# Substitutions in a nanobody designed against Lachnospira [ribosomal protein bS18]-alanine N-acetyltransferase

Target: MNNIDIDILKEEDLDEVSRIEEETFSTPWSRDSFKDTIDNDNTLYLVAYKDGEVAGYAGLWQSLDEGEITNVAIDSRFRRLGIAYKLMNILEEKGHERGINAFFLEVRESNDKAIKLYEKLGFKHLGKRKNFYEKPREDALIMSKIINNDNN

Starting nanobody, numbered sequentially along the chain: DVQLVESGGGSVQAGGSLRLSCAASGKELIVYTIGWFRQAPGKEREGVAAGRFFSNKTYYADSVKGRFTVSLDNAENTVYLQMNSLKPEDTALYYCAAKDLGGSLNIPPEEYDYWGQGTQVTVSS

The predicted pose of the binder on its target:
């Protein structure tokens, strides 16, 4: 039933990732920006494939033991299949394997669907940044997830 | 732009304590990295302390470690620098500054995007 494969972003994915980015965000990253994450030790970018097609991607920038999740997007043809949830789980797992113990992200305050997804993943409301987004101008909700080592 | 306002500076005798405050209008400080910097006459601005409060990370320059403490009162949206056991060498104009959450914590001033106007601390012998 579930044939979703997730792997590290590769050069051959750049055209489709760039298309999804341009269709999803009002201020999209360039193709070169995605290319620059390949072989960059400070980044971790993953691509989801549905039946061999690029269906979405998610990535983070690592600074010491912290990770900023930057781009999370699902191709409109593949939405509502649980792909974003799977991408985020693998991103967090691989991030933790690299020593990340705290994750944070920005999301449009009006993006109820994404906020509910992040809450389901265990992210909590941290605070807001006024007028963070443009086109249209909107506040960002900042969410974070801290990995605790309280249990052995 | 974030508008940062420092307060709490003043004159104190060596061995005394002061608490500096850094407040912001329109911005929640918990979603930034907050640094404290100082500049003595004829010297370059230097980093003193920094905080990334959502993950409980702090940095202190060796010259102040054990004497200074940085903290956030999130309810008041105010970052504090508690300065204990003050020395004449701590005399300087003190600034708070803010940058995005990512990046290094022990940071050169050029990485900070938003700055206050400063508050003077004078420690007499």
């Amino acid at each position: 039933m579930n044939n979703i494969d997730i792997d590290i972003l590769k050069e051959e994915d750049l055209d489709e990732v760039s298309r999804i980015e341009e269709e999803t965000f009002s201020t999209p990253w360039s193709r070169d920006s995605f290319k620059d994450t390949i072989d960059n030790d400070n980044t971790l970018y993953l691509v989801a494939y549905k039946d061999g097609e690029v269906a979405g991607y998610a990535g983070l920038w690592q600074s010491l033991d912290e990770g900023e999740i930057t781009n999370v997007a699902i191709d409109s043809r593949f939405r509502r299949l649980g792909i974003a949830y799977k991408l985020m789980n693998i991103l967090e797992e691989k991030g933790h394997e690299r020593g990340i113990n705290a994750f944070f992200l920005e999301v449009r305050e009006s993006n109820d669907k994404a906020i509910k997804l992040y809450e389901k993943l265990g992210f909590k409301h941290l605070g807001k940044r006024k007028n963070f987004y443009e086109k249209p101008r909107e506040d960002a909700l900042i969410m974070s997830k801290i990995i605790n080592n309280d249990n052995n | 732009d974030v508008q940062l306002v420092e307060s709490g500076g003043g004159s104190v005798q060596a061995g005394g304590s002061l608490r500096l405050s850094c407040a912001a209008s329109g911005k929640e400080l918990i979603v930034y990295t907050i640094g404290w910097f100082r500049q003595a006459p004829g010297k370059e601005r230097e980093g003193v302390a920094a905080g990334r409060f959502f993950s409980n990370k702090t940095y202190y320059a060796d010259s102040v470690k054990g004497r200074f403490t940085v903290s956030l009162d999130n309810a008041e949206n105010t970052v504090y620098l508690q300065m204990n056991s003050l020395k004449p060498e701590d005399t300087a104009l003190y600034y708070c500054a803010a940058k995005d959450l990512g990046g290094s914590l022990n940071i050169p001033p050029e990485e900070y995007d938003y700055w206050g106007q400063g508050t003077q601390v004078t420690v007499s012998s």

All structures here are predictions, and every binding outcome is inferred from them, not measured.

## p.Ser55Glu + p.Gly103Phe

Predicted affinity after p.Ser55Glu + p.Gly103Phe, in CDR2 and CDR3 respectively, stands below that of the starting design. Neither sequence docks convincingly, so contacts cannot explain the difference. The starting design remains the template, the best design so far and the basis for the next candidate.

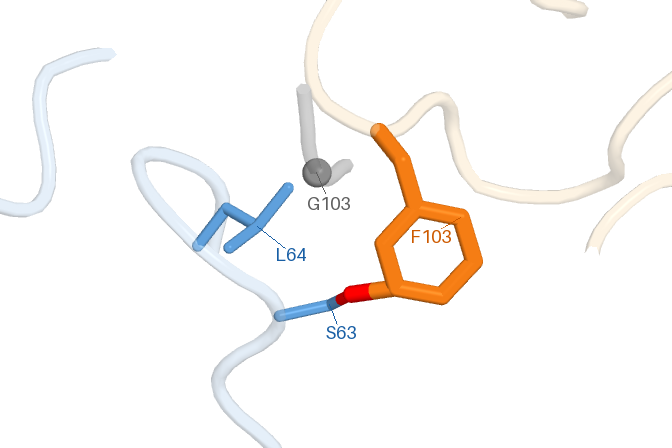
p.Gly103Phe near target Ser63 and Leu64, with the old binder laid onto the new pose (old side chain gray, new orange, target blue). Here and below, any dashes link polar atoms that lie close in one sampled model; some don't hold up in repeat predictions, and the text doesn't count them.

## p.Gly26Asp

The computed affinity conferred by p.Gly26Asp far exceeds that of the template. A credible binding pose emerges, yet the new CDR1 aspartate holds no stable contact with the target. The benefit may be indirect, perhaps through the shape or charge of the loop. This candidate becomes the template.

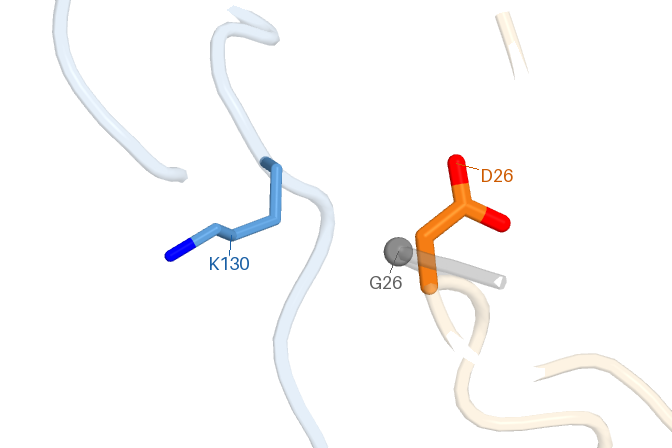
p.Gly26Asp with target Lys130.

## p.Val31Arg + p.Gly102Glu

After p.Val31Arg + p.Gly102Glu, the binder is predicted to bind far more loosely. In the template, Val31 of CDR1 nestles against target Leu126, Gly127, Arg129 and Ile142, while Gly102 of CDR3 grazes target Ser63 and Phe104. Both positions gain bulk and charge, and no reliable pose survives. Either could be responsible, and the pair is dropped.

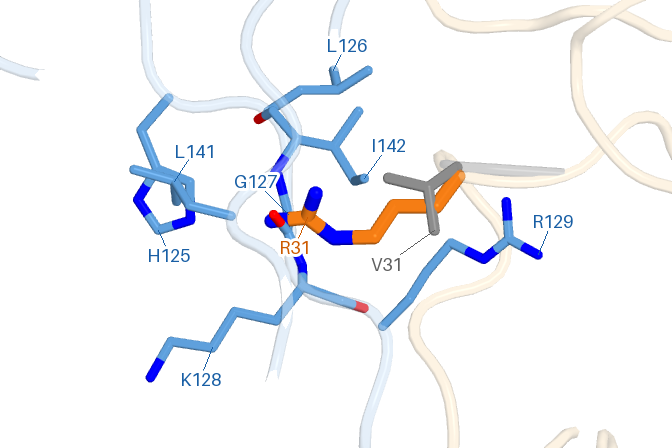
p.Val31Arg on the template's pose, with target Leu126, Gly127, Arg129 and Ile142.

## p.Arg52Tyr + p.Gly103Ser

The predictions make p.Arg52Tyr + p.Gly103Ser a heavy loser for binding the target. Arg52 of CDR2 lies against target Glu66 and forms a salt bridge with it, and the backbone of binder Gly103 hydrogen-bonds to target Ser63. Tyrosine cannot supply the positive charge, and serine may restrict the CDR3 backbone. The pose becomes uncertain, and neither substitution is kept.

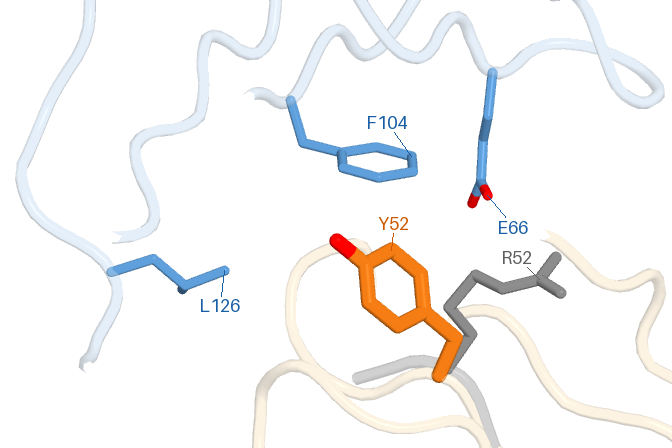
p.Arg52Tyr on the template's pose, with target Glu66, Phe104 and Leu126.

## p.Val31Gln

Against the template, p.Val31Gln is expected to lose on binding by a wide margin. This substitution alone is enough to undo the pose. The site around target Leu126 and Ile142 appears to suit a compact, nonpolar side chain, which would also fit the earlier result with arginine. Valine stays.

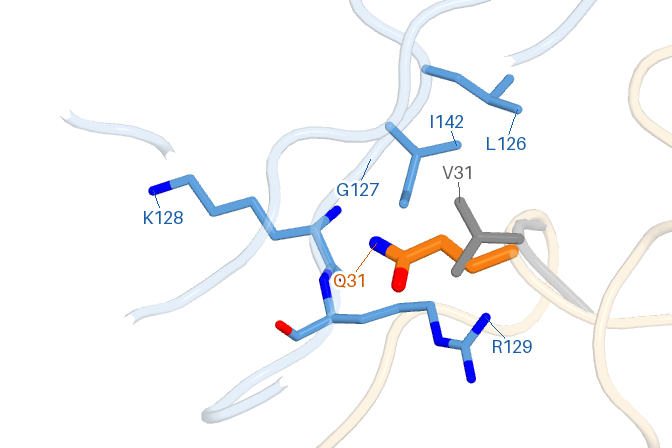
p.Val31Gln on the template's pose, with target Leu126, Gly127, Arg129 and Ile142.

## p.Thr33Asp + p.Ser104Leu

Modelled affinity after p.Thr33Asp + p.Ser104Leu stands above that of the template. Binder position 33 has no lasting target contact as either residue. In CDR3, leucine reaches target Leu64, where serine engaged nothing consistently. This hydrophobic contact is a plausible source of the gain, although the substitutions are not separated. Both enter the template.

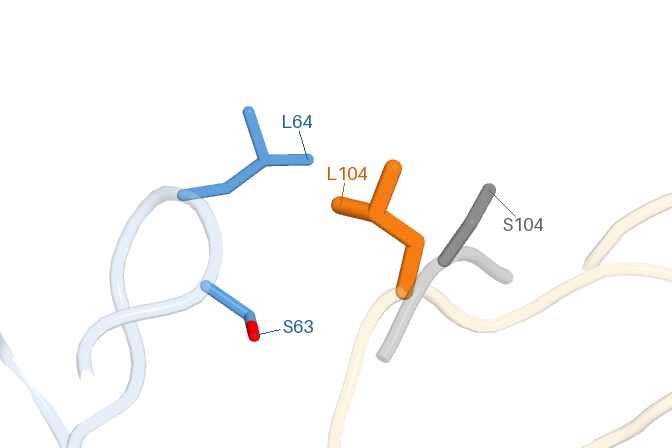
p.Ser104Leu with target Ser63 and Leu64.

## p.Glu28Asp + p.Ser55Val + p.Glu111Gln

The predicted affinity conferred by p.Glu28Asp + p.Ser55Val + p.Glu111Gln exceeds that of the template. The shorter Asp28 preserves the packing against target Gly127 and adds a hydrogen bond to the backbone of target Lys128. Val55 trades serine's hydrogen bond to target Glu66 for glancing contacts with target Glu66, Ala102 and Ile146, while binder Arg52 regains close packing against Glu66. Binder position 111 has no persistent contact before or after. All three are carried forward and share the credit.

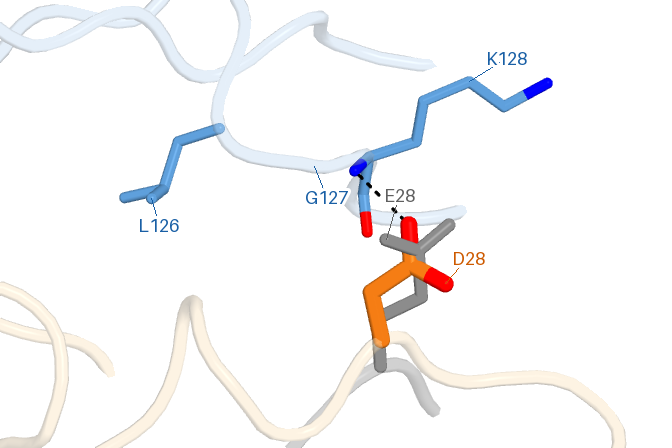
p.Glu28Asp with target Leu126, Gly127 and Lys128.

## p.Asp28Ser + p.Ile30Thr

After p.Asp28Ser + p.Ile30Thr, the binder is expected to bind much more loosely, and it no longer docks reliably. Serine may be too short to preserve the bond from Asp28 to the target backbone. Threonine puts a hydroxyl where Ile30 offers a hydrocarbon surface to target Leu126. Either could loosen CDR1, and the template is unchanged.

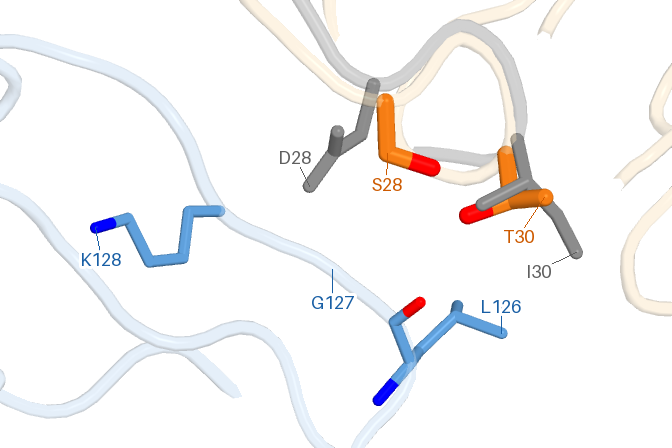
p.Asp28Ser + p.Ile30Thr on the template's pose, with target Leu126, Gly127 and Lys128.

## p.Tyr32Asn

In the modelling, p.Tyr32Asn is a decided loser for binding the target. Tyr32 of CDR1 rests against target Arg129, and aromatic rings are good partners for arginine's flat, charged end. Asparagine offers far less surface, which probably explains why no dependable pose remains. Tyrosine is retained.

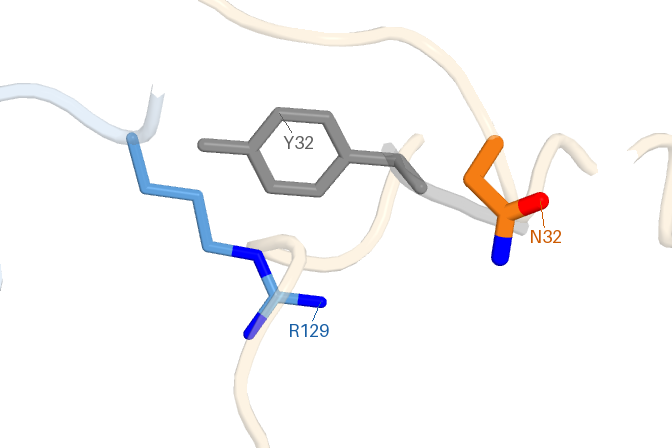
p.Tyr32Asn on the template's pose, with target Arg129.

## p.Ile30Thr + p.Leu104Ile

Against the template, p.Ile30Thr + p.Leu104Ile likely loses badly on predicted binding. Both substitutions alter leucine contacts: binder Ile30 meets target Leu126, and binder Leu104 meets target Leu64. Threonine adds polarity to the first, and isoleucine moves a branch toward the backbone at the second. The pose is lost, as in the previous candidate bearing Thr30, but isoleucine cannot be cleared. Neither is adopted.

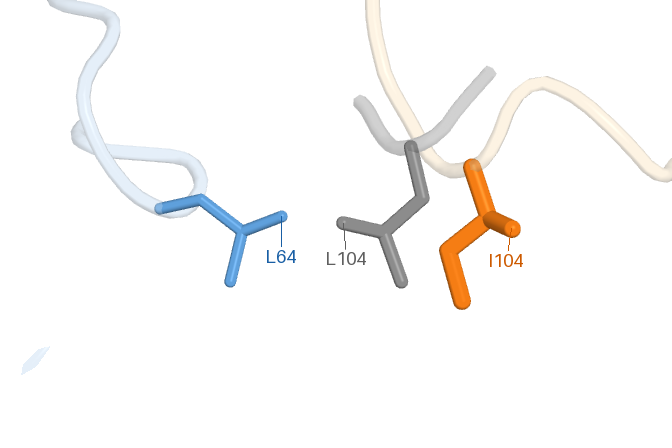
p.Leu104Ile on the template's pose, with target Leu64.

## p.Arg52Gly + p.Val55Asp + p.Gly102Ala

Computed affinity after p.Arg52Gly + p.Val55Asp + p.Gly102Ala stands far below that of the template. Glycine removes the salt bridge to target Glu66, and Asp55 brings a like charge near that glutamate. Alanine adds a methyl group where binder Gly102 skims target Glu68 and Phe104. Any of these may account for the unresolved pose, and all are discarded.

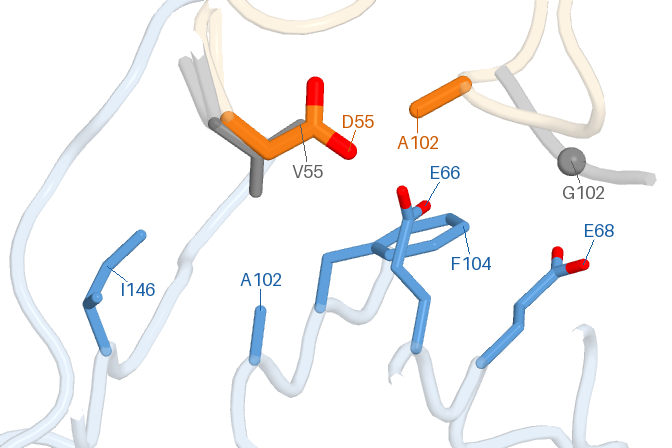
p.Gly102Ala + p.Val55Asp on the template's pose, with target Glu66, Glu68, Ala102, Phe104 and Ile146.

## p.Arg52Ala + p.Gly102Ala

The modelled affinity conferred by p.Arg52Ala + p.Gly102Ala trails far behind that of the template. Docking is again unreliable, so Asp55 is not needed for such a loss. Every replacement of Arg52 removes the charge that pairs with target Glu66, but each accompanies the loss of a CDR3 glycine, leaving the cause ambiguous. The template stands.

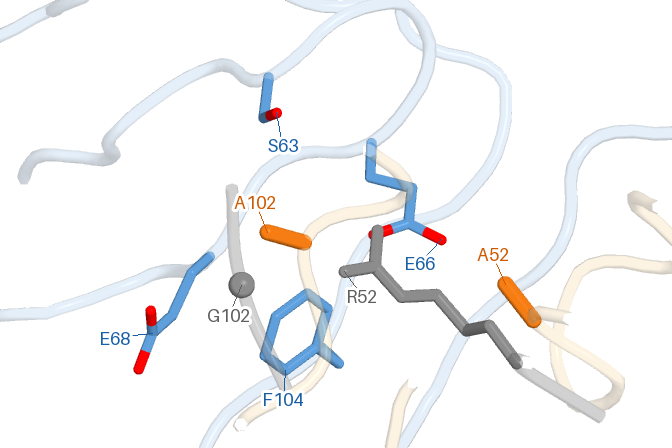
p.Gly102Ala + p.Arg52Ala with target Ser63, Glu66, Glu68 and Phe104.

## p.Phe54Met + p.Val55Lys

After p.Phe54Met + p.Val55Lys, the binder is predicted to hold the target much more weakly. Phe54 of CDR2 covers target Phe104, Leu126 and Ser144, a largely nonpolar patch that flexible methionine may fill less well. Lys55 could in principle pair with target Glu66, but it also brings charge toward target Ala102 and Ile146. No clear pose results, and the pair is set aside.

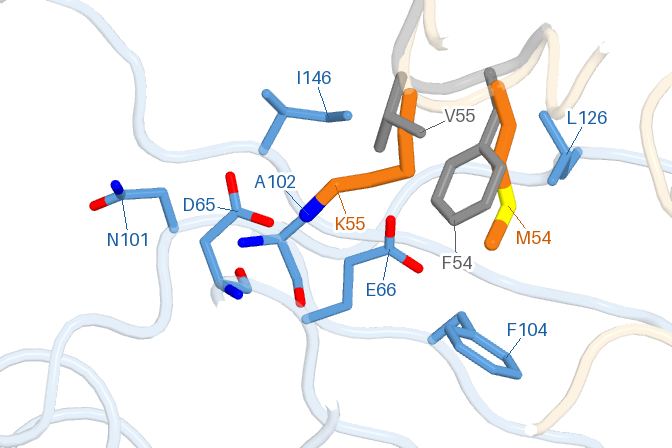
p.Phe54Met + p.Val55Lys on the template's pose, with target Glu66, Ala102, Phe104, Leu126 and Ile146.

## p.Ile30Leu

The predictions make p.Ile30Leu roughly neutral for binding the target. Leucine keeps the contact with target Leu126, suggesting that hydrophobic bulk matters more here than branching. Binder Asp1 gains a backbone-to-backbone hydrogen bond with target Lys130, and Val31 packs against target Arg129, without evident benefit. The template keeps isoleucine.

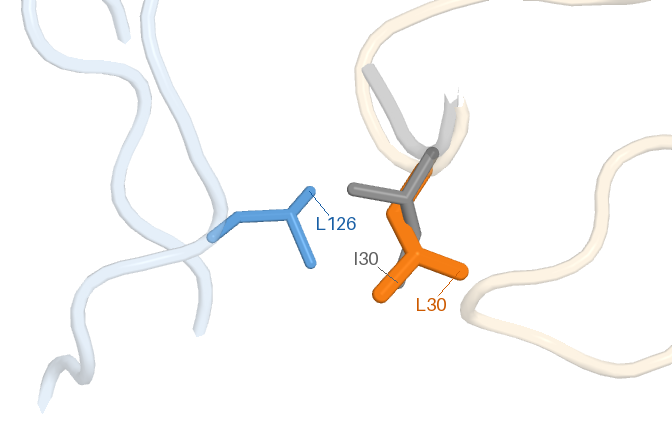
p.Ile30Leu with target Leu126.

## p.Asp26Gly + p.Asp33Thr + p.Gly103Ser

Against the template, p.Asp26Gly + p.Asp33Thr + p.Gly103Ser is expected to lose heavily on binding. The replaced residues contribute little directly: Asp26 brushes target Lys130, Asp33 has no regular partner, and Gly103 only grazes target Ser63. Contacts therefore do not explain the vanished pose, though altered loop conformations might. The candidate is not kept.

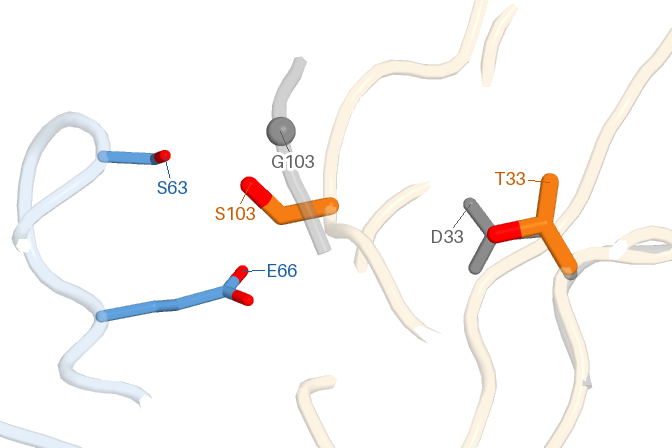
p.Gly103Ser + p.Asp33Thr on the template's pose, with target Ser63 and Glu66.

## p.Asp26Gly + p.Leu101Phe

Predicted affinity after p.Asp26Gly + p.Leu101Phe stands about level with that of the template. Gly26 gives up the faint contact with target Lys130, while Phe101 in CDR3 keeps leucine's contact with target Phe104 and extends to target Leu126. Binder Asp1 also hydrogen-bonds to target Asn131, and Lys27 and Val31 settle against target Lys130 and Arg129, respectively. Asp26 is thus dispensable in this setting, although the larger ring may be offsetting its loss. The template is retained.

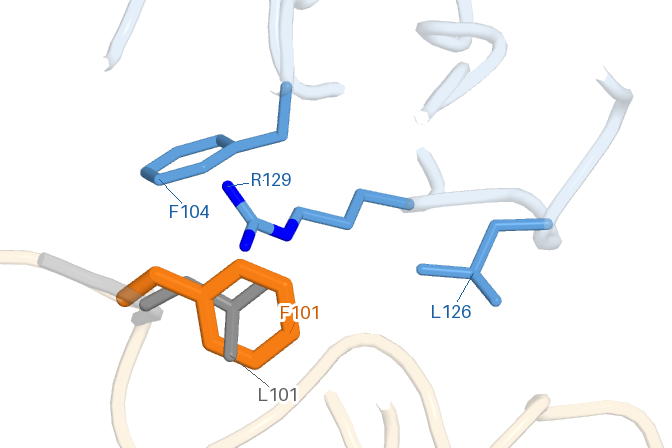
p.Leu101Phe with target Phe104, Leu126 and Arg129.

## p.Tyr32Phe + p.Phe54Ser + p.Leu104Ile

The computed affinity conferred by p.Tyr32Phe + p.Phe54Ser + p.Leu104Ile falls far short of the template's. Phe32 retains a ring for target Arg129 but lacks the hydroxyl, Ser54 removes the ring covering target Phe104 and Leu126, and Ile104 reshapes the side chain facing target Leu64. Serine is the most drastic change, but the loss of a credible pose cannot be assigned to it alone. None is carried forward.

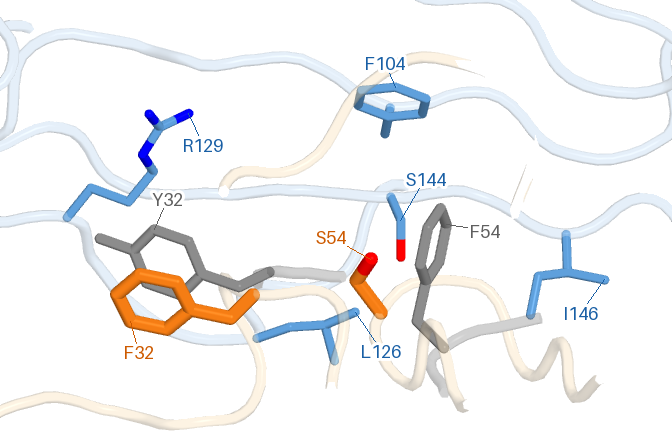
p.Phe54Ser + p.Tyr32Phe with target Phe104, Leu126, Arg129, Ser144 and Ile146.

## p.Lys57Tyr

After p.Lys57Tyr, the binder is predicted to bind far more loosely. Lys57 of CDR2 forms salt bridges with target Asp65 and Glu66, which neutral tyrosine cannot reproduce. Because this single substitution leaves the pose undetermined, the charge pairing appears important. Lysine stays.

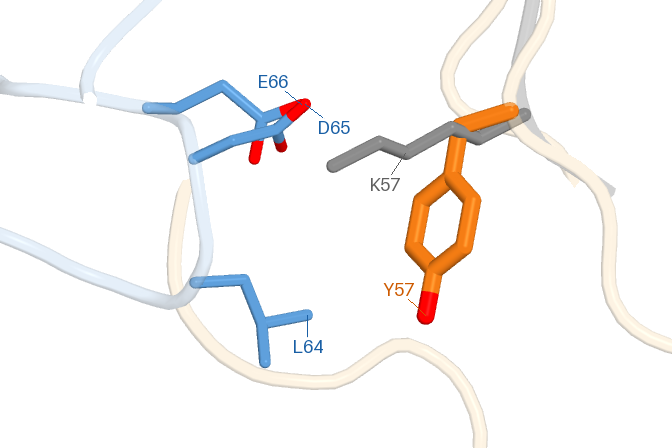
p.Lys57Tyr on the template's pose, with target Leu64, Asp65 and Glu66.

## The resulting design and what the target favors

The best design carries p.Gly26Asp + p.Glu28Asp + p.Thr33Asp + p.Ser55Val + p.Ser104Leu + p.Glu111Gln. It is predicted to bind far better than the starting nanobody, with moderate confidence in the interface.

Final sequence: DVQLVESGGGSVQAGGSLRLSCAASDKDLIVYDIGWFRQAPGKEREGVAAGRFFVNKTYYADSVKGRFTVSLDNAENTVYLQMNSLKPEDTALYYCAAKDLGGLLNIPPEQYDYWGQGTQVTVSS

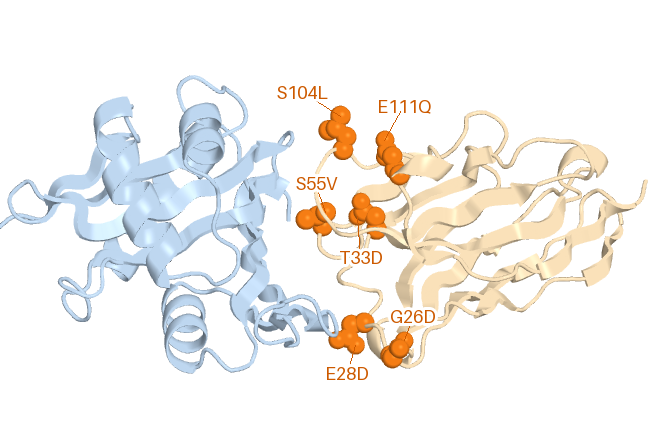
The final complex, with the target pale blue, the binder pale orange and side chains that differ from the start as orange spheres.

The predictions favor hydrophobic cover for the target's strand surface at Phe104, Leu126 and Ile142. The binder supplies it with a compact valine at 31, isoleucine or leucine at 30, phenylalanine at 54, and leucine or possibly phenylalanine at 101. Binder Leu104 extends this cover to target Leu64.

Around that surface, the predictions favor matched polar partners. Binder Lys57 and Arg52 offer positive charge to the target's acidic Asp65–Glu66 pair, Tyr32 and Asp100 lie against target Arg129, and Asp28 hydrogen-bonds to the backbone of target Lys128.

The clearest changes to avoid, each tested alone, are a long polar side chain at binder position 31, a small one in place of Tyr32, and a neutral replacement for Lys57. Evidence from combined substitutions also argues, less firmly, for keeping Arg52, Phe54, Leu104 and the glycines at 102 and 103, and against threonine at 30 or a charge at 55.